# Mutating an antibody against a Spirochaetota dinitrogenase iron-molybdenum cofactor protein

The starting design was an antibody Fv modelled against a dinitrogenase iron-molybdenum cofactor protein from Spirochaetota. Every structure and outcome here was computed, and none was measured. Residues are numbered sequentially along each chain.

Target: MEQKKMKIAFPSNDRKHVEEHFGHAKEFVFCTLENGKVEATEYVTPPAHAPGVIPAFVHEQGASAIITGGMGGMAVDIFKGHGIDVILGATGTIEENLETFIKGDLESTGSVCDHSHDHG

Starting design: VH: QVQLQESGPGLVKPSQTLSLTCSFSGFSPDEVLQLLGWIRQPSGKGLEWLAHINVEDETRYNPSLKSRLTISKDTSKNQVSLKITSVTAADTAVYFCARLFRYFSKDTSWGQGTLVTVSS VL: DIQMTQSTSSLSASVGDRVTITCRASQSVFDYLNWYQQKPGKAVKLLIYWASNLQSGVPSRFSGSGSGTDYTLTISSLQQEDFATYFCQQNNRAPFTFGQGTKLEIK

Backbone model:
């Protein structure tokens, strides 16, 4: 059987922890999943923050989902428009969040931030 | 082509154990993020999620029924099974097997359902 | 557990009508909300996922909207084949609970 391959994006400032706000991170960590395992990890510097720019960047990297602490409602809509799933309220390490995600147990929590001037 | 087909006893007497099997094809039982599960619908009533099992064989059950439910997966046979102990007339329903996703729900698929009647 | 409520159990409508079906969650589900169509003797069909995303092969007259706890399914111009029962379901947190269903009947 062919195995489904997907890429998960995490905003991070230290390559270990998920950042609270996707738009302020120094880097994005992209984890490629294949056959239930992490097959690759990439670290990419995002472009300068501007409305719609980060979602387009994440889309161009081929991500299927983004896992972050928070995100404004307009940004959520832009990610959805790219077909990118959004999980909010994440804390802790990328590894812990990815493990929970693979099990299907990572739920969105917290509040959608309203930062319309930050996200367009 | 994704297919799921339920198989069950049709008629079960009160106090007995109801055993259901779902045979599937067109996807792997071990796909990442996939949840294989069971949903039922009593006649003229709504849908009730019963249980699911993930790629790591971790199980989740509807709390209202969990003491009576057991879900299991046989990856070598492409099957997922459900047992319900101590059945009553309230367990009379159409039982559906489903391929579910918490994320990327577009790949969700249901079987046609099988009727189980609990009657003496 | 997250309770899903469809306050309307049945609707009567005519071909060509605009129909709106509502669904309320007992707590926020962060747009992890699906809409299904069920016809007697047919497999359950996914229409809308993630609150507003139209499933491939579903006619564009179907749309989903809402956020937080309140969601709607809209059929902009009802067709003969749309008479069915419609269910919402949240998939943010297990157990993945369903609304009671709304039966759409021909007037």
């Amino acid at each position: 059987m062919e195995q489904k391959k997907m890429k998960i994006a995490f905003p991070s400032n230290d390559r270990k922890h998920v950042e609270e706000h996707f738009g302020h991170a120094k880097e994005f960590v992209f984890c490629t999943l294949e056959n239930g395992k992490v097959e690759a990890t990439e670290y990419v510097t995002p472009p300068a923050h501007a409305p719609g720019v980060i979602p387009a960047f994440v889309h161009e990297q081929g991500a299927s989902a983004i896992i972050t602490g928070g995100m404004g409602g307009m940004a959520v809509d832009i990610f959805k428009g790219h077909g990118i799933d959004v999980i909010l309220g994440a804390t802790g390490t990328i590894e812990e969040n990815l493990e929970t995600f693979i099990k299907g147990d990572l739920e969105s929590t917290g509040s959608v931030c309203d930062h319309s001037h930050d996200h367009g | 082509q994704v297919q799921l087909q339920e198989s069950g006893p049709g008629l079960v007497k009160p106090s007995q154990t109801l055993s259901l099997t779902c045979s599937f094809s067109g996807f792997s039982p071990d796909e990442v993020l996939q949840l294989l599960g069971w949903i039922r619908q009593p006649s003229g009533k709504g849908l009730e999620w019963l249980a699911h099992i993930n790629v790591e064989d971790e199980t989740r059950y509807n709390p209202s029924l969990k003491s009576r439910l057991t879900i299991s997966k046989d990856t070598s046979k492409n099957q997922v099974s459900l047992k319900i102990t101590s059945v009553t007339a309230a367990d009379t329903a159409v039982y559906f097997c489903a391929r579910l996703f918490r994320y990327f729900s577009k790949d969700t698929s249901w079987g046609q359902g099988t009727l189980v009647t609990v009657s003496s | 557990d997250i309770q899903m409520t469809q306050s309307t159990s049945s609707l009567s409508a005519s071909v060509g009508d605009r129909v709106t079906i509502t669904c309320r969650a007992s707590q926020s589900v962060f747009d992890y909300l699906n809409w299904y169509q069920q016809k007697p003797g047919k497999a359950v069909k996914l229409l809308i996922y993630w609150a507003s995303n139209l499933q491939s092969g579903v006619p564009s007259r179907f749309s989903g909207s809402g956020s937080g706890t309140d969601y709607t399914l809209t059929i902009s111009s009802l067709q003969q084949e749309d008479f069915a029962t419609y269910f919402c379901q949240q998939n943010n947190r297990a157990p993945f609970t369903f609304g009671q269903g709304t039966k759409l009947e021909i007037k």

Heavy-chain CDR-H3 sat centrally, with Y103 and F104 against a hydrophobic patch formed by target M6, I87, F101 and L106. CDR-H1 and CDR-H2 met the end of a helix at target I102 and K103. The light-chain loops covered target K80, the strand around D85, and the loop from E107 to G110. This design served as the first lead.

## 1. Heavy-chain N54W and Y103A

Together, these mutations were predicted to impair binding severely. N54 in CDR-H2 had hydrogen-bonded to the backbone of target K103, while Y103 had rested against target I87, F101 and L106. The variant could not be placed reliably, so added bulk, the missing ring or both may have been responsible.

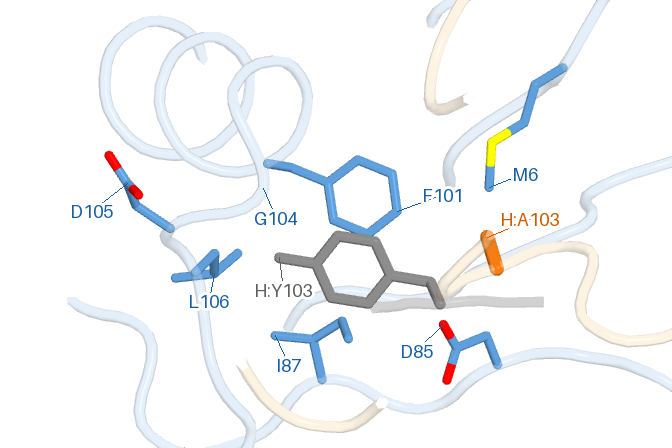
Heavy-chain Y103A near target I87, F101 and L106, with the old side chain gray, the new one orange and the target blue. Only one of the repeated predictions is pictured each time, with dashes for its possible hydrogen bonds; a bond that most other predictions lack is treated as absent in the text.

## 2. Light-chain N92R

The predicted effect of this CDR-L3 mutation was strongly negative. Asparagine had hydrogen-bonded to the backbone of target S108. Arginine may be too long for that spot, although no dependable structure emerged to show it.

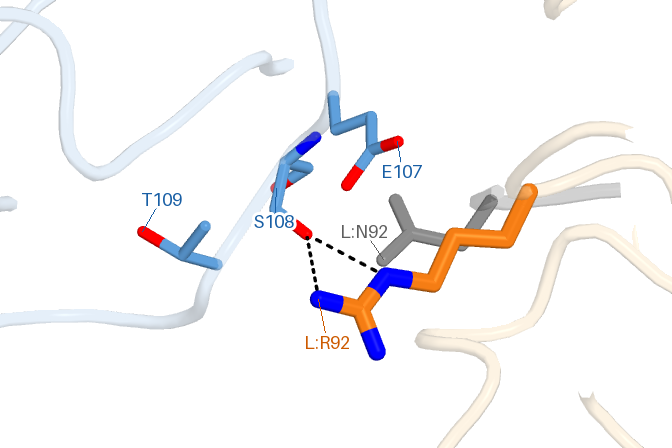
Light-chain N92R beside target E107, S108 and T109.

## 3. Heavy-chain Y103D

Aspartate here was predicted to be deleterious. The tyrosine's packing and its hydrogen bond to the target L106 backbone gave way to glancing contact with target M6 and D85. Neighbouring heavy-chain F104 also lost target M6 and S64. A short, charged side chain probably suited this greasy patch poorly.

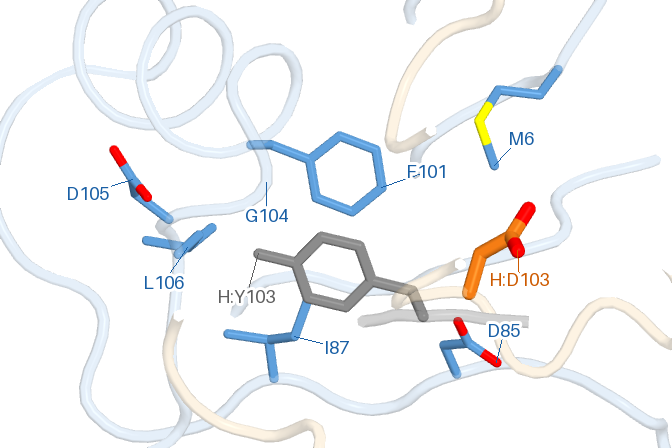
Heavy-chain Y103D among target M6, D85, I87, F101 and L106.

## 4. Light-chain F30N and Y32R

This CDR-L1 pair was predicted to be neutral and was not kept. Position 30 traded packing along target S108 to G110 for hydrogen bonds to those two residues, retaining packing only at S108. R32 preserved a hydrogen bond to the target V86 backbone and added a salt bridge to target D85, while heavy-chain R102 lost its packing against target E107. Gains and losses may have cancelled.

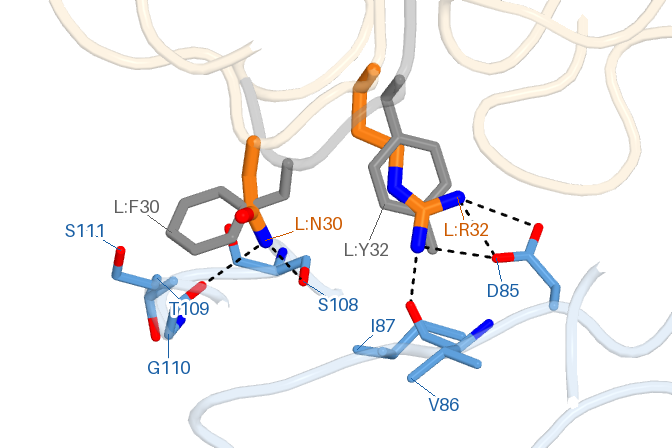
Light-chain F30N and Y32R with target D85, V86, S108 and G110.

## 5. Light-chain N92D

N92D was predicted to impair binding. The hydrogen bond to target S108 disappeared, leaving aspartate just grazing target E107 and S108. Light-chain F30 lost some packing, and heavy-chain N54 lost its hydrogen bond. Aspartate matches asparagine in size, which suggests that the missing amide donor or the added charge mattered.

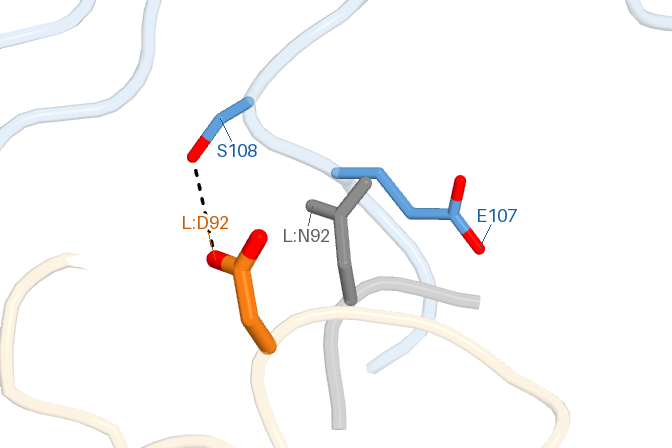
Light-chain N92D next to target E107 and S108.

## 6. Heavy-chain R102H and light-chain N92E

The combination was predicted to be highly deleterious. R102 in CDR-H3 had hydrogen-bonded to the target L106 backbone and leaned on target E107, and N92 had held the same loop. Both mutations may have loosened that hold, but the resulting pose was too uncertain to interpret.

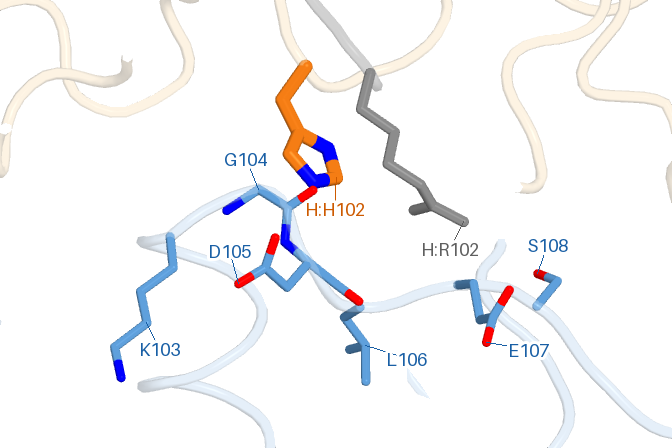
Heavy-chain R102H, laid onto the earlier design's pose, near target D105, L106 and E107.

## 7. Light-chain D31N and N92Y

These mutations had a large negative predicted effect. D31N in CDR-L1 removed the charge that had paired with target K80, and N92Y put a bulky ring where an amide had met target S108. No convincing complex was found, and the two effects could not be separated.

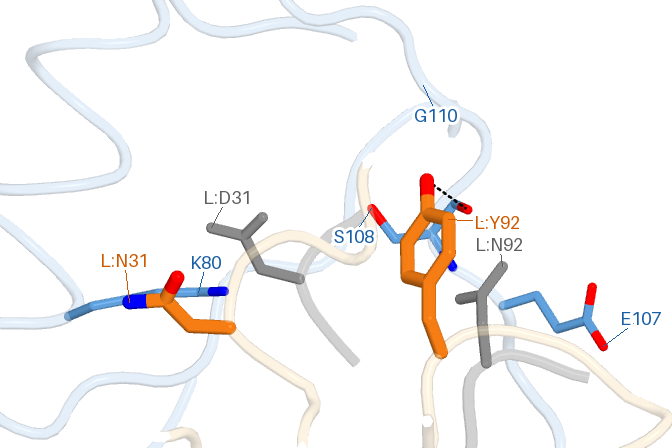
Light-chain D31N and N92Y with target K80, E107 and S108.

## 8. Heavy-chain N54D

N54D was predicted to impair binding sharply. An aspartate side chain cannot donate a hydrogen bond to the target K103 backbone as asparagine can, but without a trustworthy pose the size of the drop went unexplained.

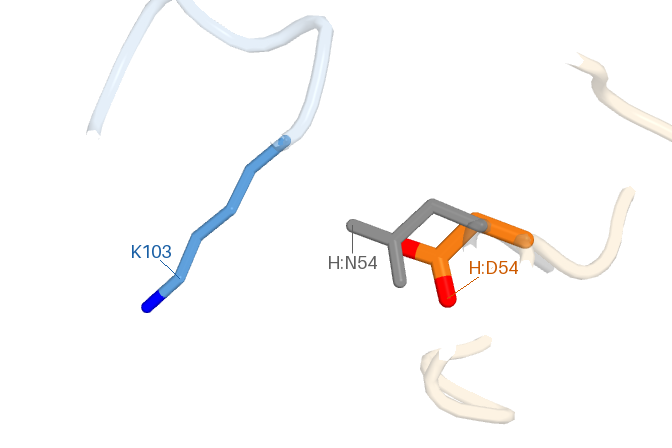
Heavy-chain N54D beside target K103.

## 9. Heavy-chain F104H

This mutation was predicted to be neutral, so the current lead stood. Phenylalanine had contacted target M6, S64, D85 and F101. Histidine kept only D85, adding a side-chain hydrogen bond to the existing backbone one. Other contacts shifted both ways, and the polar bond may have offset the lost packing.

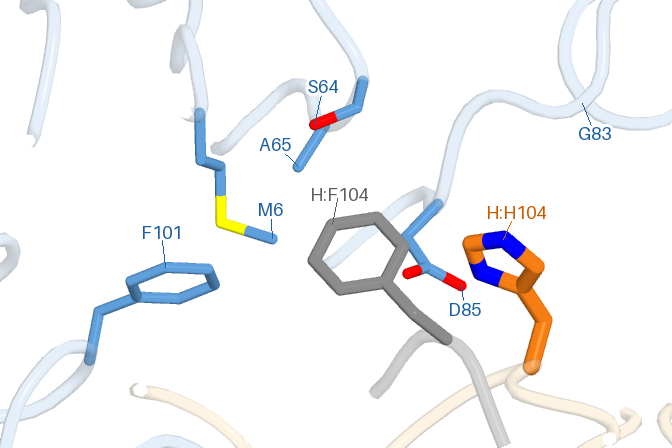
Heavy-chain F104H among target M6, S64, D85 and F101.

## 10. Heavy-chain R102W

Tryptophan at this position was predicted to be strongly deleterious, and the antibody's placement became unreliable. A rigid, uncharged ring plausibly could not follow target L106 and the acidic E107 as the flexible, positive arginine had.

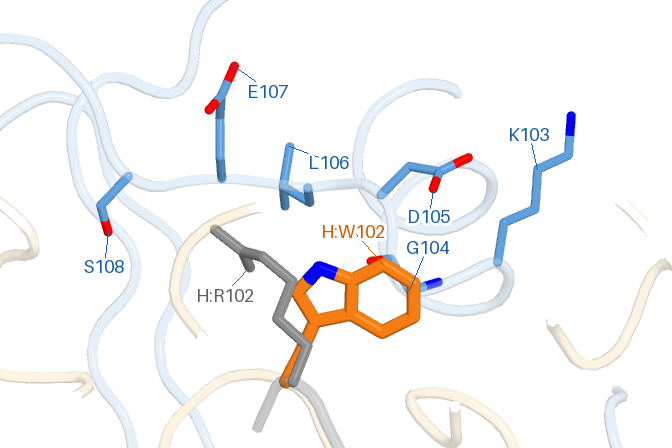
Heavy-chain R102W, overlaid on the earlier design's pose, near target D105, L106 and E107.

## 11. Heavy-chain V55Y

V55Y in CDR-H2 was predicted to improve binding, and the variant became the current lead. Valine had only brushed target I102, whereas tyrosine lay against it. The longer side chain probably covered hydrophobic surface that had been out of reach.

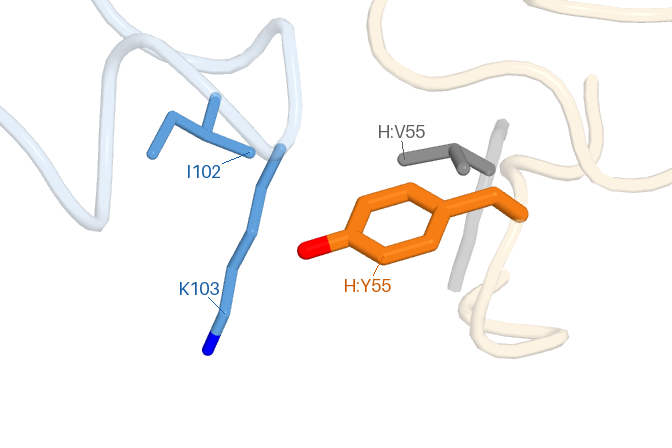
Heavy-chain V55Y beside target I102 and K103.

## 12. Heavy-chain S28L and light-chain N92L

The predicted effect of this pair was strongly negative, with no credible pose. S28 in CDR-H1 had made no stable target contact, while N92 had touched and hydrogen-bonded to target S108. Steps 2 and 5 made N92L the likelier cause, though it was not tested alone.

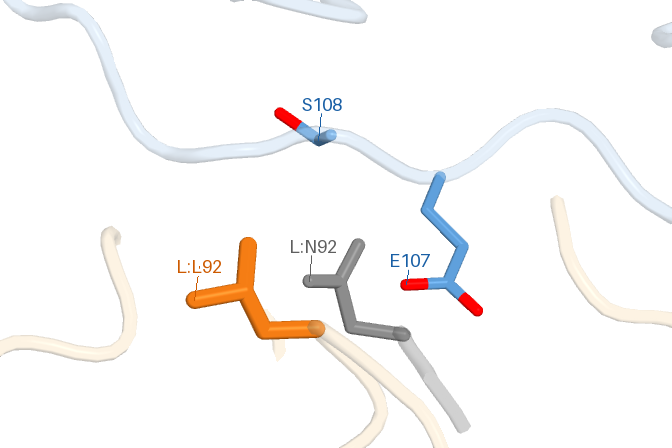
Light-chain N92L near target E107 and S108.

## 13. Light-chain Y32R

Y32R was predicted to improve binding greatly and was carried forward. Like tyrosine, arginine hydrogen-bonded to the target V86 backbone, but it also formed a salt bridge with target D85, the likely source of the gain. F30N may have masked this benefit in step 4, although that variant also lacked heavy-chain V55Y.

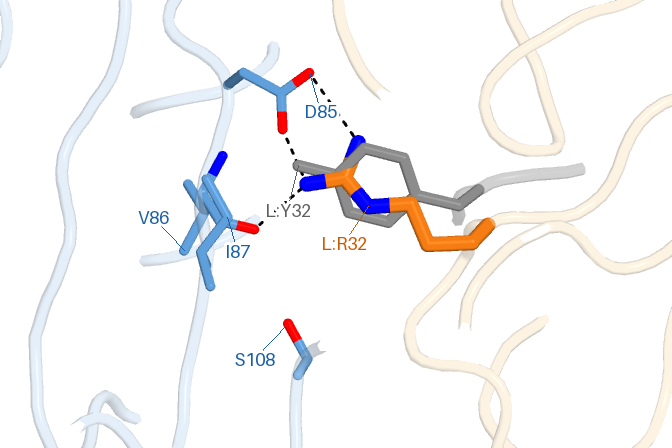
Light-chain Y32R with target D85, V86 and I87.

## 14. Heavy-chain L33I and D107N

This pair was predicted to be beneficial, and both joined the current lead. I33 in CDR-H1 retained leucine's packing against target M6, F101 and I102 and gained a backbone-to-backbone hydrogen bond with I102. In CDR-H3, D107 had already lost its initial salt bridge to target K4, and N107 made no lasting contact either.

Nearby, heavy-chain L35 and Y55 reached target G104 and K103, respectively. Heavy-chain R102 stopped packing against target G104 and replaced heavy-chain R60 as the salt-bridge partner of target D105. The loops may have settled more snugly, but neither mutation could be credited alone.

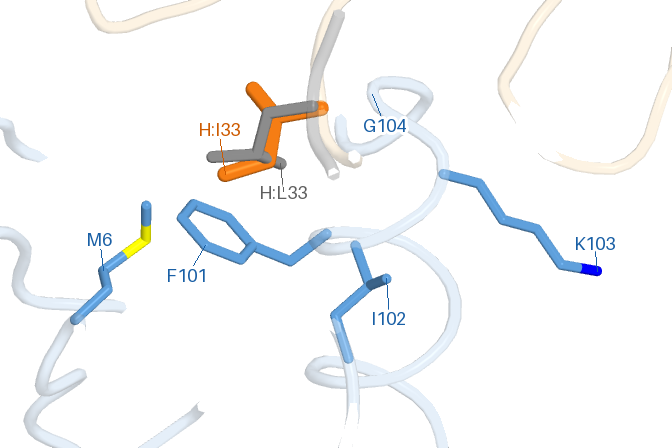
Heavy-chain L33I among target M6, F101 and I102.

## 15. Heavy-chain P29V and light-chain N53Q

The predicted effect was positive, and both mutations were kept. Q53 in CDR-L2 reached target K80, which the shorter asparagine had not, while position 29 in CDR-H1 had no consistent contact before or after. Light-chain S52 gained a hydrogen bond to target K80, and heavy-chain E31 met target Q3. Extra reach, a freer loop without proline, or both could have helped.

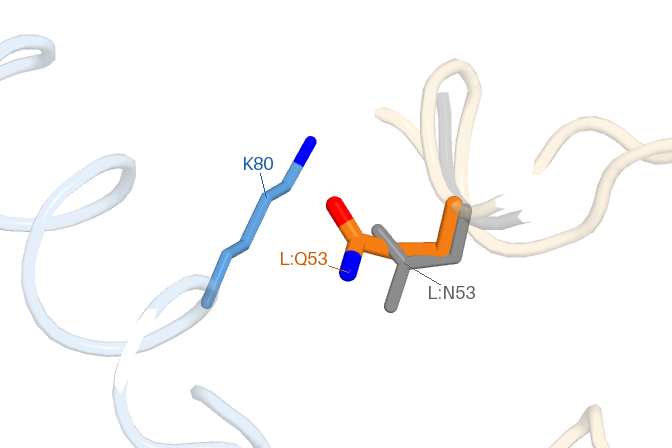
Light-chain N53Q beside target K80.

## 16. Heavy-chain N54D

On the current lead, N54D was predicted to be neutral and was not adopted. It lost the hydrogen bond to target K103 and placed a negative charge near target D105. Those contacts did not explain the tolerance, but the contrast with step 8 suggests that the intervening mutations had reduced reliance on N54.

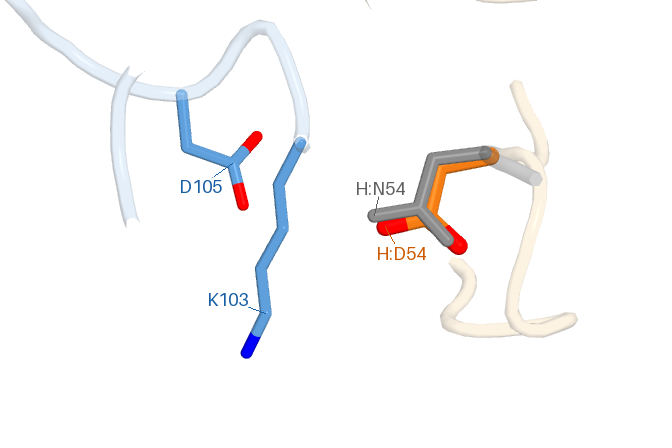
Heavy-chain N54D near target K103 and D105.

## The final design and what this target wants

The best design came from step 15 and was predicted to bind far better than the start. It carried heavy-chain P29V, L33I, V55Y and D107N, plus light-chain Y32R and N53Q.

Final design: VH: QVQLQESGPGLVKPSQTLSLTCSFSGFSVDEVIQLLGWIRQPSGKGLEWLAHINYEDETRYNPSLKSRLTISKDTSKNQVSLKITSVTAADTAVYFCARLFRYFSKNTSWGQGTLVTVSS VL: DIQMTQSTSSLSASVGDRVTITCRASQSVFDRLNWYQQKPGKAVKLLIYWASQLQSGVPSRFSGSGSGTDYTLTISSLQQEDFATYFCQQNNRAPFTFGQGTKLEIK

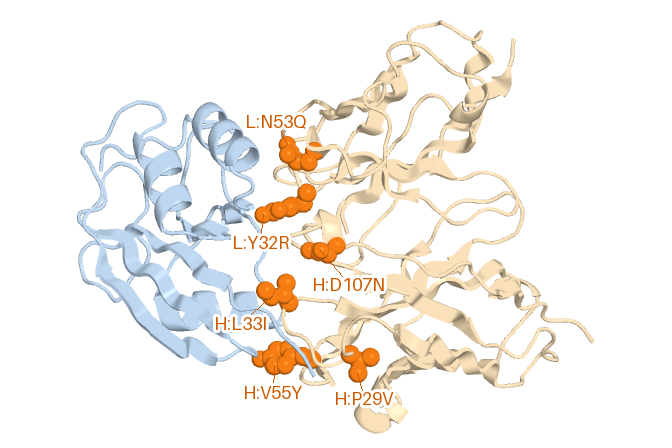
The final complex, with the target pale blue, the binder pale orange and the mutated side chains as orange spheres.

The predictions favor a hydrophobic centre: an aromatic ring at heavy-chain 103 against target I87, F101 and L106, an aliphatic side chain at heavy-chain 33, and tyrosine at heavy-chain 55 to reach target I102. Heavy-chain 104 accepted either phenylalanine or histidine.

Around that centre, they favor complementary charges and hydrogen bonds to the target backbone. Arginine suited light-chain 32, opposite target D85, and heavy-chain 102, opposite target D105 and E107. Light-chain D31, W50, S52 and Q53 surrounded target K80, though their separate contributions were not tested. Light-chain 92 is best left as asparagine, since every variant that replaced it fared worse.

The changes to avoid are aspartate at heavy-chain 103, tryptophan at heavy-chain 102, and charge or bulk at light-chain 92. Asparagine also remains the safer choice at heavy-chain 54, where aspartate was tolerated only in the improved design.